Q: The target is the cold shock-like protein CspA from Pseudomonadota: MPTGTVKWFNDAKGFGFIQPDGGGPDAFAHFSAIEGEGFKSLKEGARVSFELNNGAKGLMATHILAERSAALPAQAAQDSPGPVT

The starting antibody Fv, numbered sequentially along each chain, is: VH: EVQLQESGPSLVKPSQTLSLTCSVTGDSITRLDWSWIRKFPGNKLEYMGYIDTSGSTYYHPSLKSRISITRDTSKNQYYLQLNSVTTEDTATYYCARGKGAYWGQGTSVTVSS VL: DIVLTQSPATLSVTPGDSVSLSCRASQSVDYILHWYQQKSHESPRLLIKYADIRESGIPSRFSGSGSGTDFTLSINSVETEDFGMYFCQQLWTLPFTFGGGTKLEIK

Predicted starting complex, target first:
């Protein structure tokens, strides 16, 4: 499963871009492709897993699963596996 | 293999509440979003709403006042409740994985006196 | 709400013909447009996602094209198993909406 980091995401427009870990072009991310908790949005710098699709219009990310920030009452520490899927 | 199966009454009287169950096997309902979609007579499809991995929901604005989507993670089931039904709610109701990636078999519901 | 208009409503063809089905949006949906097939007594099946990406397991005779407001589903050399209803769906903005469908039937 490809992984990457959210480069940016515009909540008002409902889309943004993910930088794949292996390098290469940024992948387009639309809110309709986001799975997971809460409002369908991505935070800049968030770690995500996704499917990568190469269409005529460039790379598109689908089945995007974003890292959940506070899965437990206490915040997941940097050393906790909880913040990373 | 993921399977989705709708169940519930095939006949509901006007003004009553329609309650449907989607039983999911082959995947956990906490891993992805799960949708309800209905198909009216005449082949019109309407996206009713979804429940996400945390149990939060989205509802179609025209249904917001009378729809509820819930889940029971221990049974791996999620539910549709539609209050105050009319004959206009007669349709085939589908549960679906994600926002339409894979659909259940559908259950036909008639609203009639 | 974004209205999707599918045309023609019915398309009668002989197996082996190549066909194109149209989906037109009332406003731009970029390329966030899916195509579904529904045969008699079956549930809908996702064919094409995001305008031109074939879902896994879908035969290569199905292809999609278009962006913005005009989209096309093409079936190269229709097979007897392809007859049924075809729906487009936009997921660009909520509420997600479907087209009214095109019935592909044997001539």
């Amino acid at each position: 499963m490809p992984t990457g980091t959210v480069k940016w995401f515009n909540d008002a427009k409902g889309f943004g871009f993910i930088q794949p870990d292996g390098g290469g072009p940024d992948a387009f991310a639309h809110f309709s492709a986001i799975e997971g908790e809460g409002f369908k949005s991505l935070k800049e710098g968030a770690r995500v897993s996704f499917e990568l699709n190469n269409g005529a219009k460039g790379l598109m990310a689908t089945h995007i699963l974003a890292e959940r920030s506070a899965a437990l009452p206490a915040q997941a520490a940097q050393d906790s596996p909880g913040p990373v899927t | 293999e993921v399977q989705l199966q709708e169940s519930g009454p095939s006949l509901v009287k006007p003004s009553q509440t329609l309650s449907l169950t989607c039983s999911v096997t082959g995947d956990s309902i906490t891993r992805l979003d799960w949708s309800w979609i209905r198909k009216f007579p005449g082949n019109k499809l309407e996206y009713m709403g979804y429940i996400d991995t945390s149990g939060s929901t989205y509802y179609h604005p025209s249904l917001k006042s009378r729809i509820s989507i819930t889940r029971d993670t221990s049974k791996n089931q999620y539910y549709l409740q539609l209050n105050s039904v009319t004959t206009e709610d007669t349709a085939t109701y589908y549960c679906a994985r994600g926002k339409g990636a894979y659909w259940g078999q559908g259950t036909s519901v008639t609203v009639s006196s | 709400d974004i209205v999707l208009t599918q045309s023609p409503a019915t398309l009668s063809v002989t197996p082996g013909d190549s066909v194109s089905l149209s989906c037109r949006a009332s406003q731009s949906v970029d390329y966030i447009l899916h195509w579904y097939q529904q045969k008699s007594h079956e549930s809908p099946r996702l064919l094409i996602k995001y305008a031109d990406i074939r879902e896994s397991g879908i035969p290569s005779r199905f292809s999609g094209s278009g962006s913005g407001t005009d989209f096309t589903l093409s079936i190269n050399s229709v097979e007897t198993e392809d007859f049924g209803m075809y729906f487009c769906q936009q997921l660009w903005t909520l509420p997600f909406t479907f087209g009214g469908g095109t019935k592909l039937e044997i001539k």

A: All structures and outcomes here come from computation rather than measurement.

Q: Does light-chain T93I/F96Y improve binding?

A: No, predicted binding worsens, so the start remains the reference. These CDR-L3 changes add a hydrophobic group and a hydroxyl, but neither design docks reliably enough to explain the result.

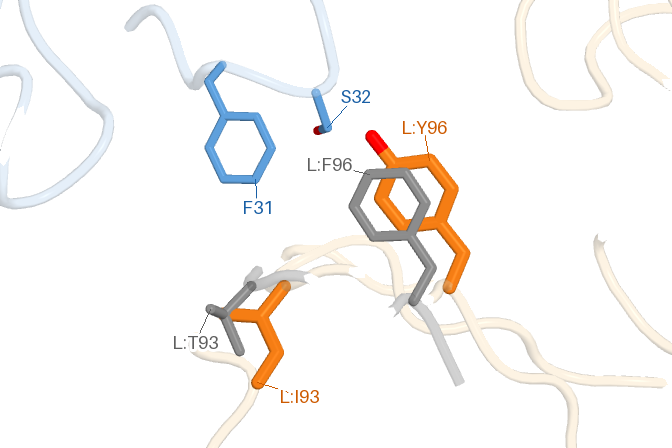
Light-chain T93I/F96Y near target F31 and S32, with old side chains gray, new ones orange and target residues blue. Each close-up shows one of several predicted models, with close polar atoms joined by dashes; the description keeps to bonds found in a majority of the models.

Q: Is binding impaired by heavy-chain W34R/S56G?

A: No, it's preserved in the model, and the reference stays. Neither new residue, in CDR-H1 and CDR-H2 respectively, makes consistent target contact.

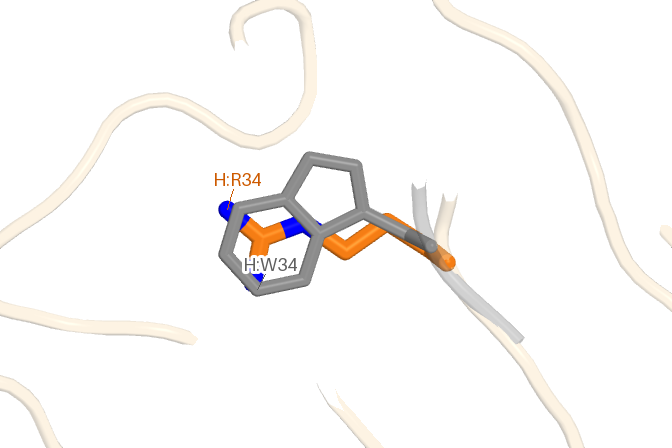
Heavy-chain W34R, with no target residue close enough to draw.

Q: Does light-chain Y31E/F96Y hurt binding?

A: Yes, it's predicted to hurt, and is dropped. CDR-L1 trades a ring for an acid, but docking remains uncertain. F96Y recurs from the first mutant, making it suspect without isolating it.

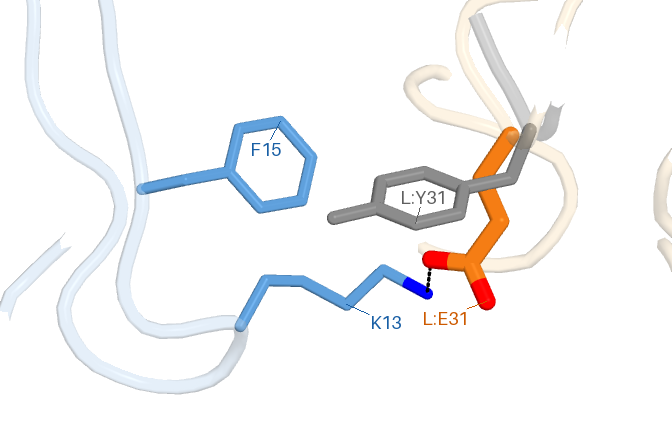
Light-chain Y31E near target K13 and F15, with the old binder laid onto the new pose.

Q: Does heavy-chain D33P impair binding?

A: No; predicted binding is about level, and the reference stays. Proline removes a charge and a backbone NH from CDR-H1, but without a reliable pose this says little about the position.

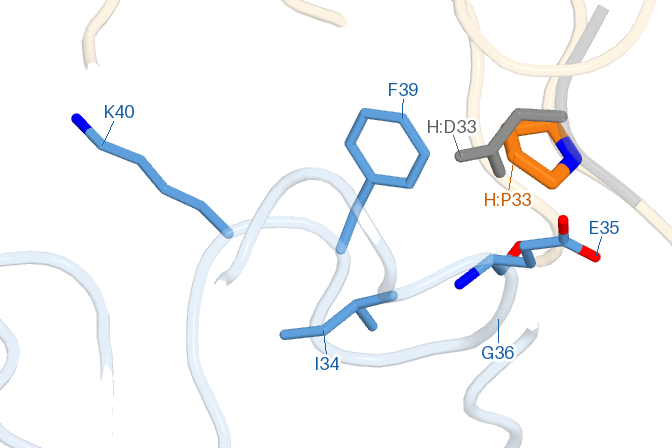
Heavy-chain D33P near target E35, G36 and K40.

Q: Is heavy-chain L32I with light-chain T93S expected to increase affinity?

A: No; little change is expected, and neither is kept. Heavy-chain I32 rests against target E35 and light-chain S93 grazes target F31, but these conservative swaps bring no clear gain.

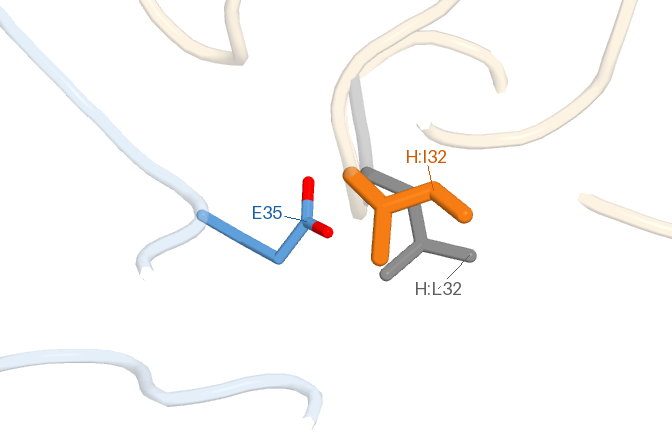
Heavy-chain L32I beside target E35, with the old binder laid onto the new pose.

Q: What verdict would you give heavy-chain G55F with light-chain Y31F?

A: Favourable; predicted binding rises, making this the reference. A defined pose emerges, with light-chain F31 against target F28, K57 and M60. That largely greasy patch plausibly prefers a ring without a hydroxyl. Heavy-chain F55, in CDR-H2, finds no lasting partner.

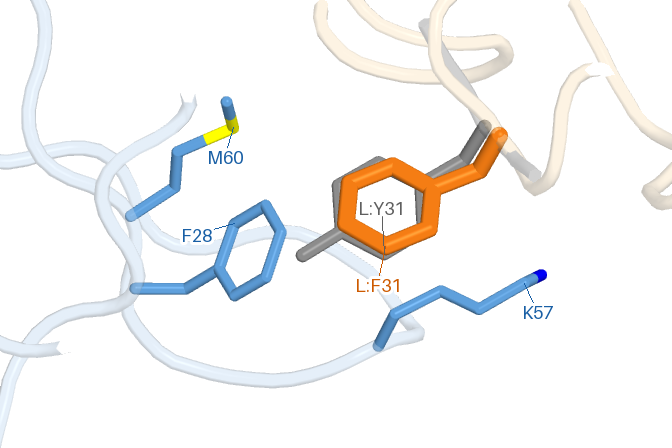
Light-chain Y31F among target F28, K57 and M60.

Q: Does light-chain F31D/D52T/L91R improve binding?

A: No, predicted binding is far worse, and the mutant is dropped. The reference uses light-chain F31 on the greasy patch, D52 in CDR-L2 to hydrogen-bond target A56's backbone, and L91 against target S32. Charges replacing two hydrophobic contacts could explain why the pose dissolves.

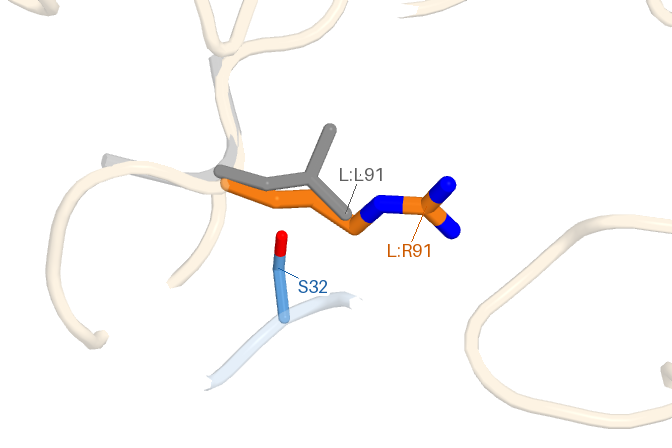
Light-chain L91R near target S32, laid onto the earlier pose.

Q: Is binding impaired by light-chain T93S?

A: No, it's predicted to be preserved, and the reference stays. Both residues merely brush target F31, so threonine's methyl seems dispensable.

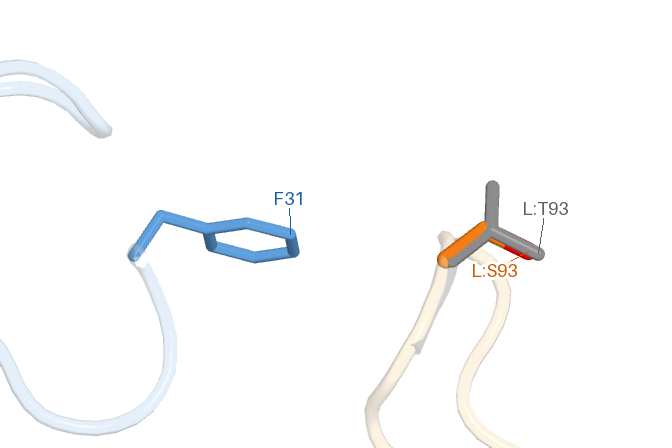
Light-chain T93S beside target F31, with the old binder laid onto the new pose.

Q: Does light-chain F31W/I32Q/W92S hurt binding?

A: Yes, severely in the model, so it's discarded. In the reference, light-chain I32 meets target H30, while W92 covers target F15 and H30 and hydrogen-bonds H30 through its backbone. Polar replacements, plus a bulkier ring at light-chain 31, probably spoil the fit to this aromatic face; docking becomes unreliable.

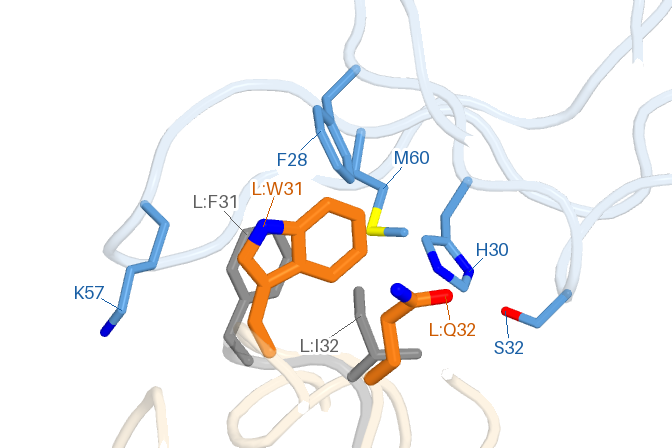
Light-chain F31W/I32Q near target F28, H30 and M60, laid onto the earlier pose.

Q: Does heavy-chain T53I impair binding?

A: No; modelled binding is left intact, and the reference stays. This CDR-H2 threonine touches target G36 and hydrogen-bonds target E37's backbone. Isoleucine loses the bond but leans on both residues, perhaps compensating.

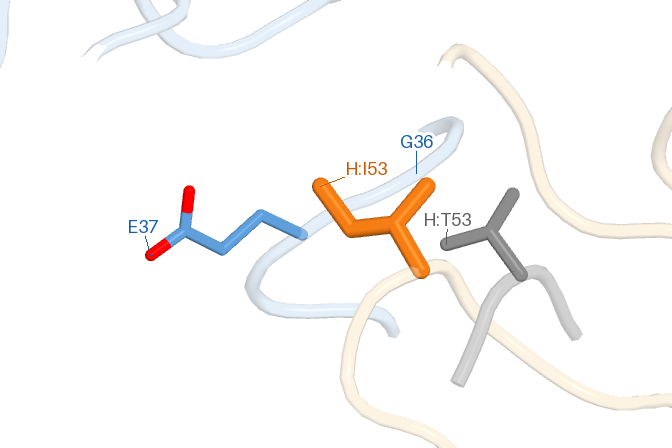
Heavy-chain T53I beside target G36 and E37.

Q: Is heavy-chain R31F/D52Y with light-chain Y50L expected to increase affinity?

A: No; a decrease is expected, and it's dropped. The original heavy-chain residues only skim target L65 and G36, whereas light-chain Y50 hydrogen-bonds target S32 and lies against M60 and T62. Losing that ring and hydroxyl may unsettle the pose, though the new heavy-chain bulk could too.

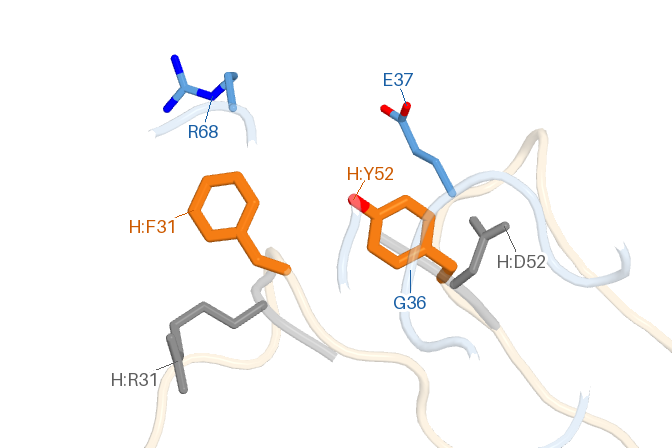
Heavy-chain R31F/D52Y near target G36, E37 and R68, laid onto the earlier pose.

Q: What verdict would you give heavy-chain R31M/D52N/T53A?

A: Neutral; predicted binding is flat, and the reference stays. Heavy-chain M31 remains peripheral, N52 gains a hydrogen bond to target G38's backbone, and A53 trades the target E37 bond for a backbone bond with G36. This glycine-rich target loop seems to accept several arrangements.

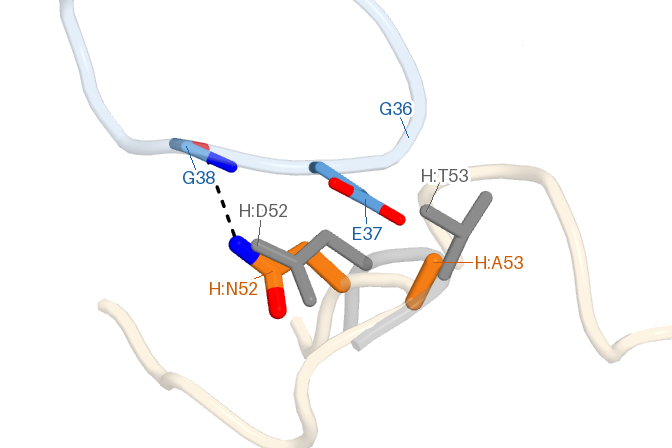
Heavy-chain D52N/T53A along target G36, E37 and G38.

Q: Does heavy-chain D33N with light-chain F31Y/D52R improve binding?

A: No, predicted binding worsens, and it's dropped. The pose turns uncertain as the hydroxyl returns to the greasy patch and two aspartates disappear: heavy-chain D33 bonded to target G36's backbone, light-chain D52 to target A56's. Arginine might also repel target K57, but blame can't be apportioned.

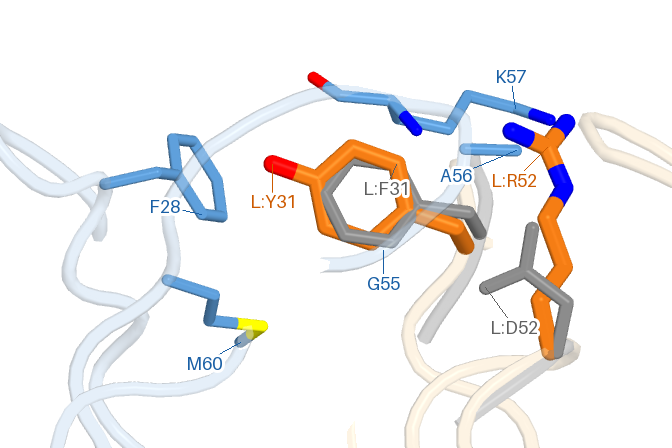
Light-chain F31Y/D52R near target F28, A56, K57 and M60, laid onto the earlier pose.

Q: Is binding impaired by heavy-chain G98S/A101D?

A: Not at all; it's enhanced in the model, giving a new reference. These CDR-H3 positions previously offered little contact. Now heavy-chain S98 hydrogen-bonds target E35, and D101 bonds target H63, each suiting its polar partner. The pose also shifts: heavy-chain D33 gains a salt bridge with target K40, while heavy-chain K99 leaves target S32 and I34.

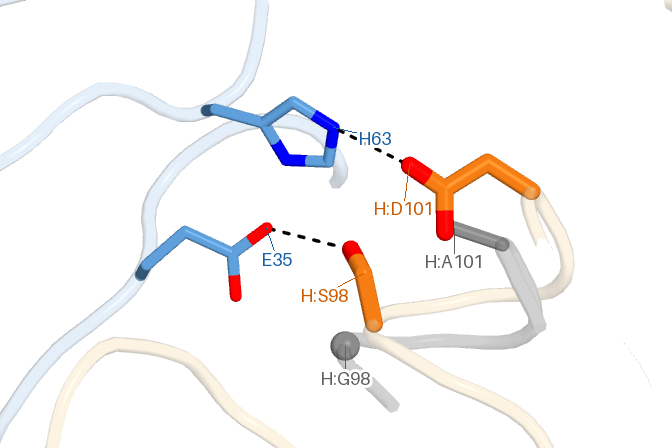
Heavy-chain G98S/A101D with target E35 and H63.

Q: Does heavy-chain S54G hurt binding?

A: No, it's predicted to help greatly, and becomes the reference. Contact with target E37 actually weakens, so local contacts don't explain the gain; glycine may ease the CDR-H2 turn. Elsewhere, heavy-chain K64 pairs with D79 in the target's tail, and light-chain I2 and T93 meet target T85 and P83.

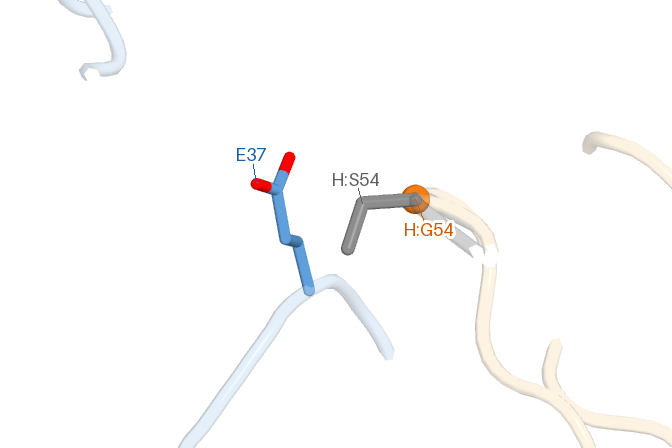
Heavy-chain S54G beside target E37, with the old binder laid onto the new pose.

Q: Does heavy-chain F55G impair binding?

A: No; predicted binding is left intact, and the reference keeps F55. Neither residue engages the target steadily, and losing some light-chain contacts with the tail costs little. This suggests light-chain Y31F drove their earlier joint gain.

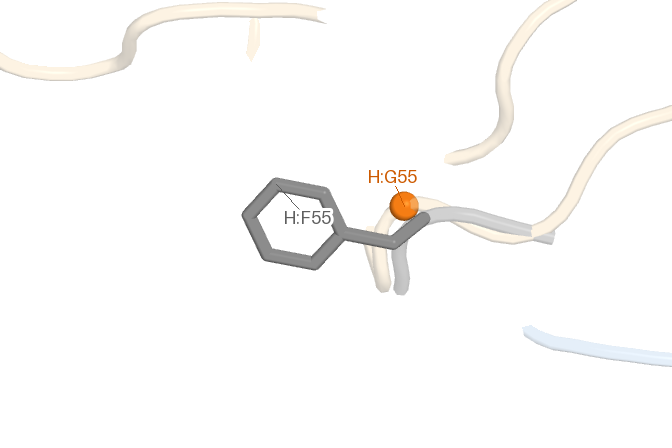
Heavy-chain F55G, with no target residue close enough to draw.

Q: Is heavy-chain W34R with light-chain D30I/T93S expected to increase affinity?

A: Yes, an increase is expected, and this becomes the reference. Heavy-chain 34 and light-chain 30 lack steady target contacts before and after, so the effect looks indirect and can't be assigned to one change. Light-chain S93 leaves the tail to graze target F31, and other tail contacts vanish. Meanwhile, salt bridges form between heavy-chain K99 and target E35, and between light-chain D52 and target K57.

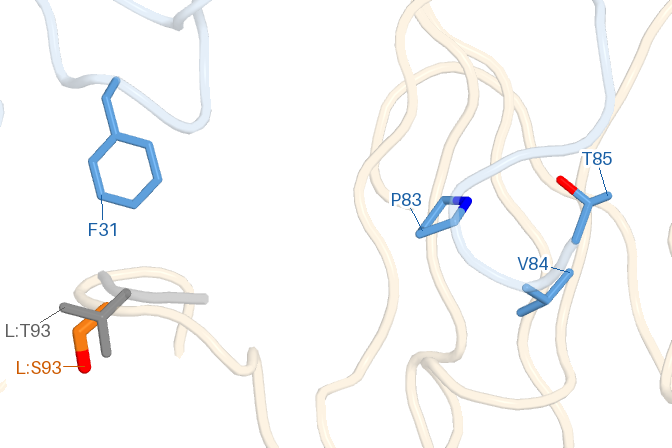
Light-chain T93S near target F31, P83, V84 and T85.

Q: What verdict would you give heavy-chain D33N with light-chain S93T?

A: Unfavourable; predicted binding falls sharply, and it's dropped. Heavy-chain N33 still hydrogen-bonds target E35 and G36 but loses the salt bridge to target K40. Light-chain 93 only brushes target F31 either way, and that swap was neutral earlier, so the lost charge is the likelier cause.

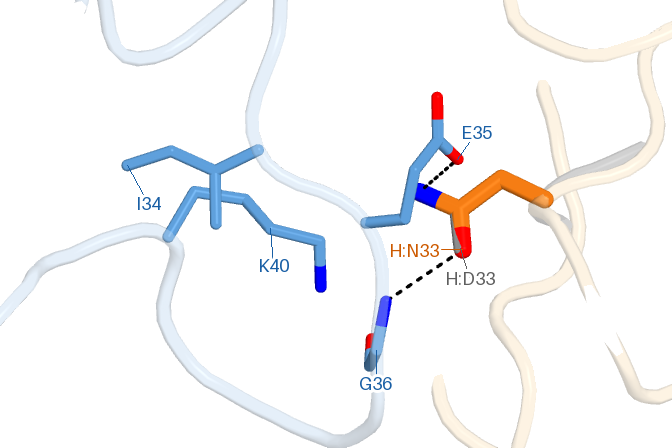
Heavy-chain D33N among target E35, G36 and K40.

Q: Which design is best overall?

A: The one carrying heavy-chain W34R/S54G/G55F/G98S/A101D and light-chain D30I/Y31F/T93S, predicted to bind far better than the start, with a confidently modelled interface: VH: EVQLQESGPSLVKPSQTLSLTCSVTGDSITRLDRSWIRKFPGNKLEYMGYIDTGFSTYYHPSLKSRISITRDTSKNQYYLQLNSVTTEDTATYYCARSKGDYWGQGTSVTVSS VL: DIVLTQSPATLSVTPGDSVSLSCRASQSVIFILHWYQQKSHESPRLLIKYADIRESGIPSRFSGSGSGTDFTLSINSVETEDFGMYFCQQLWSLPFTFGGGTKLEIK

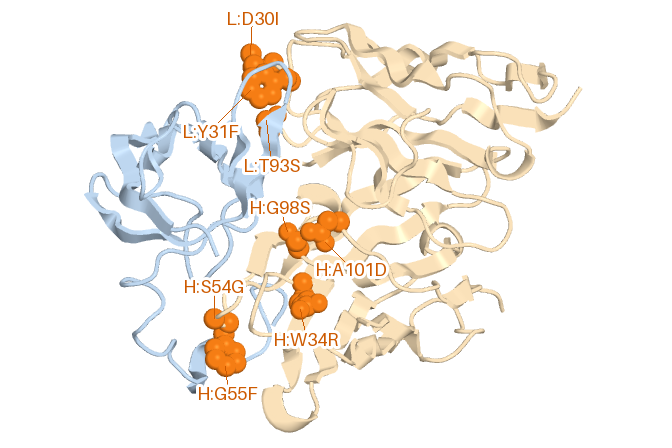
The final complex, target pale blue and binder pale orange, with side chains that differ from the start as orange spheres.

Q: What does this target want from a binder?

A: The predictions favor hydrophobic light-chain residues on its aromatic face: F31 against target F28 and M60, I32 and W92 around target H30 and F15, Y50 on target M60, and L91 and F96 by target S32. They also favor matched charges: heavy-chain D33 for target K40, heavy-chain K99 for target E35, and light-chain D52 for target K57.

In the heavy chain, they favor hydrogen-bonding S98 and D101 facing target E35 and H63, and glycine at 54. Heavy-chain 53 and 55 are more forgiving, and contacts with the target's tail appear dispensable.

They argue against making the light-chain hydrophobic contacts polar or charged, or neutralising heavy-chain D33 once it pairs with target K40, though both warnings rest on combined changes.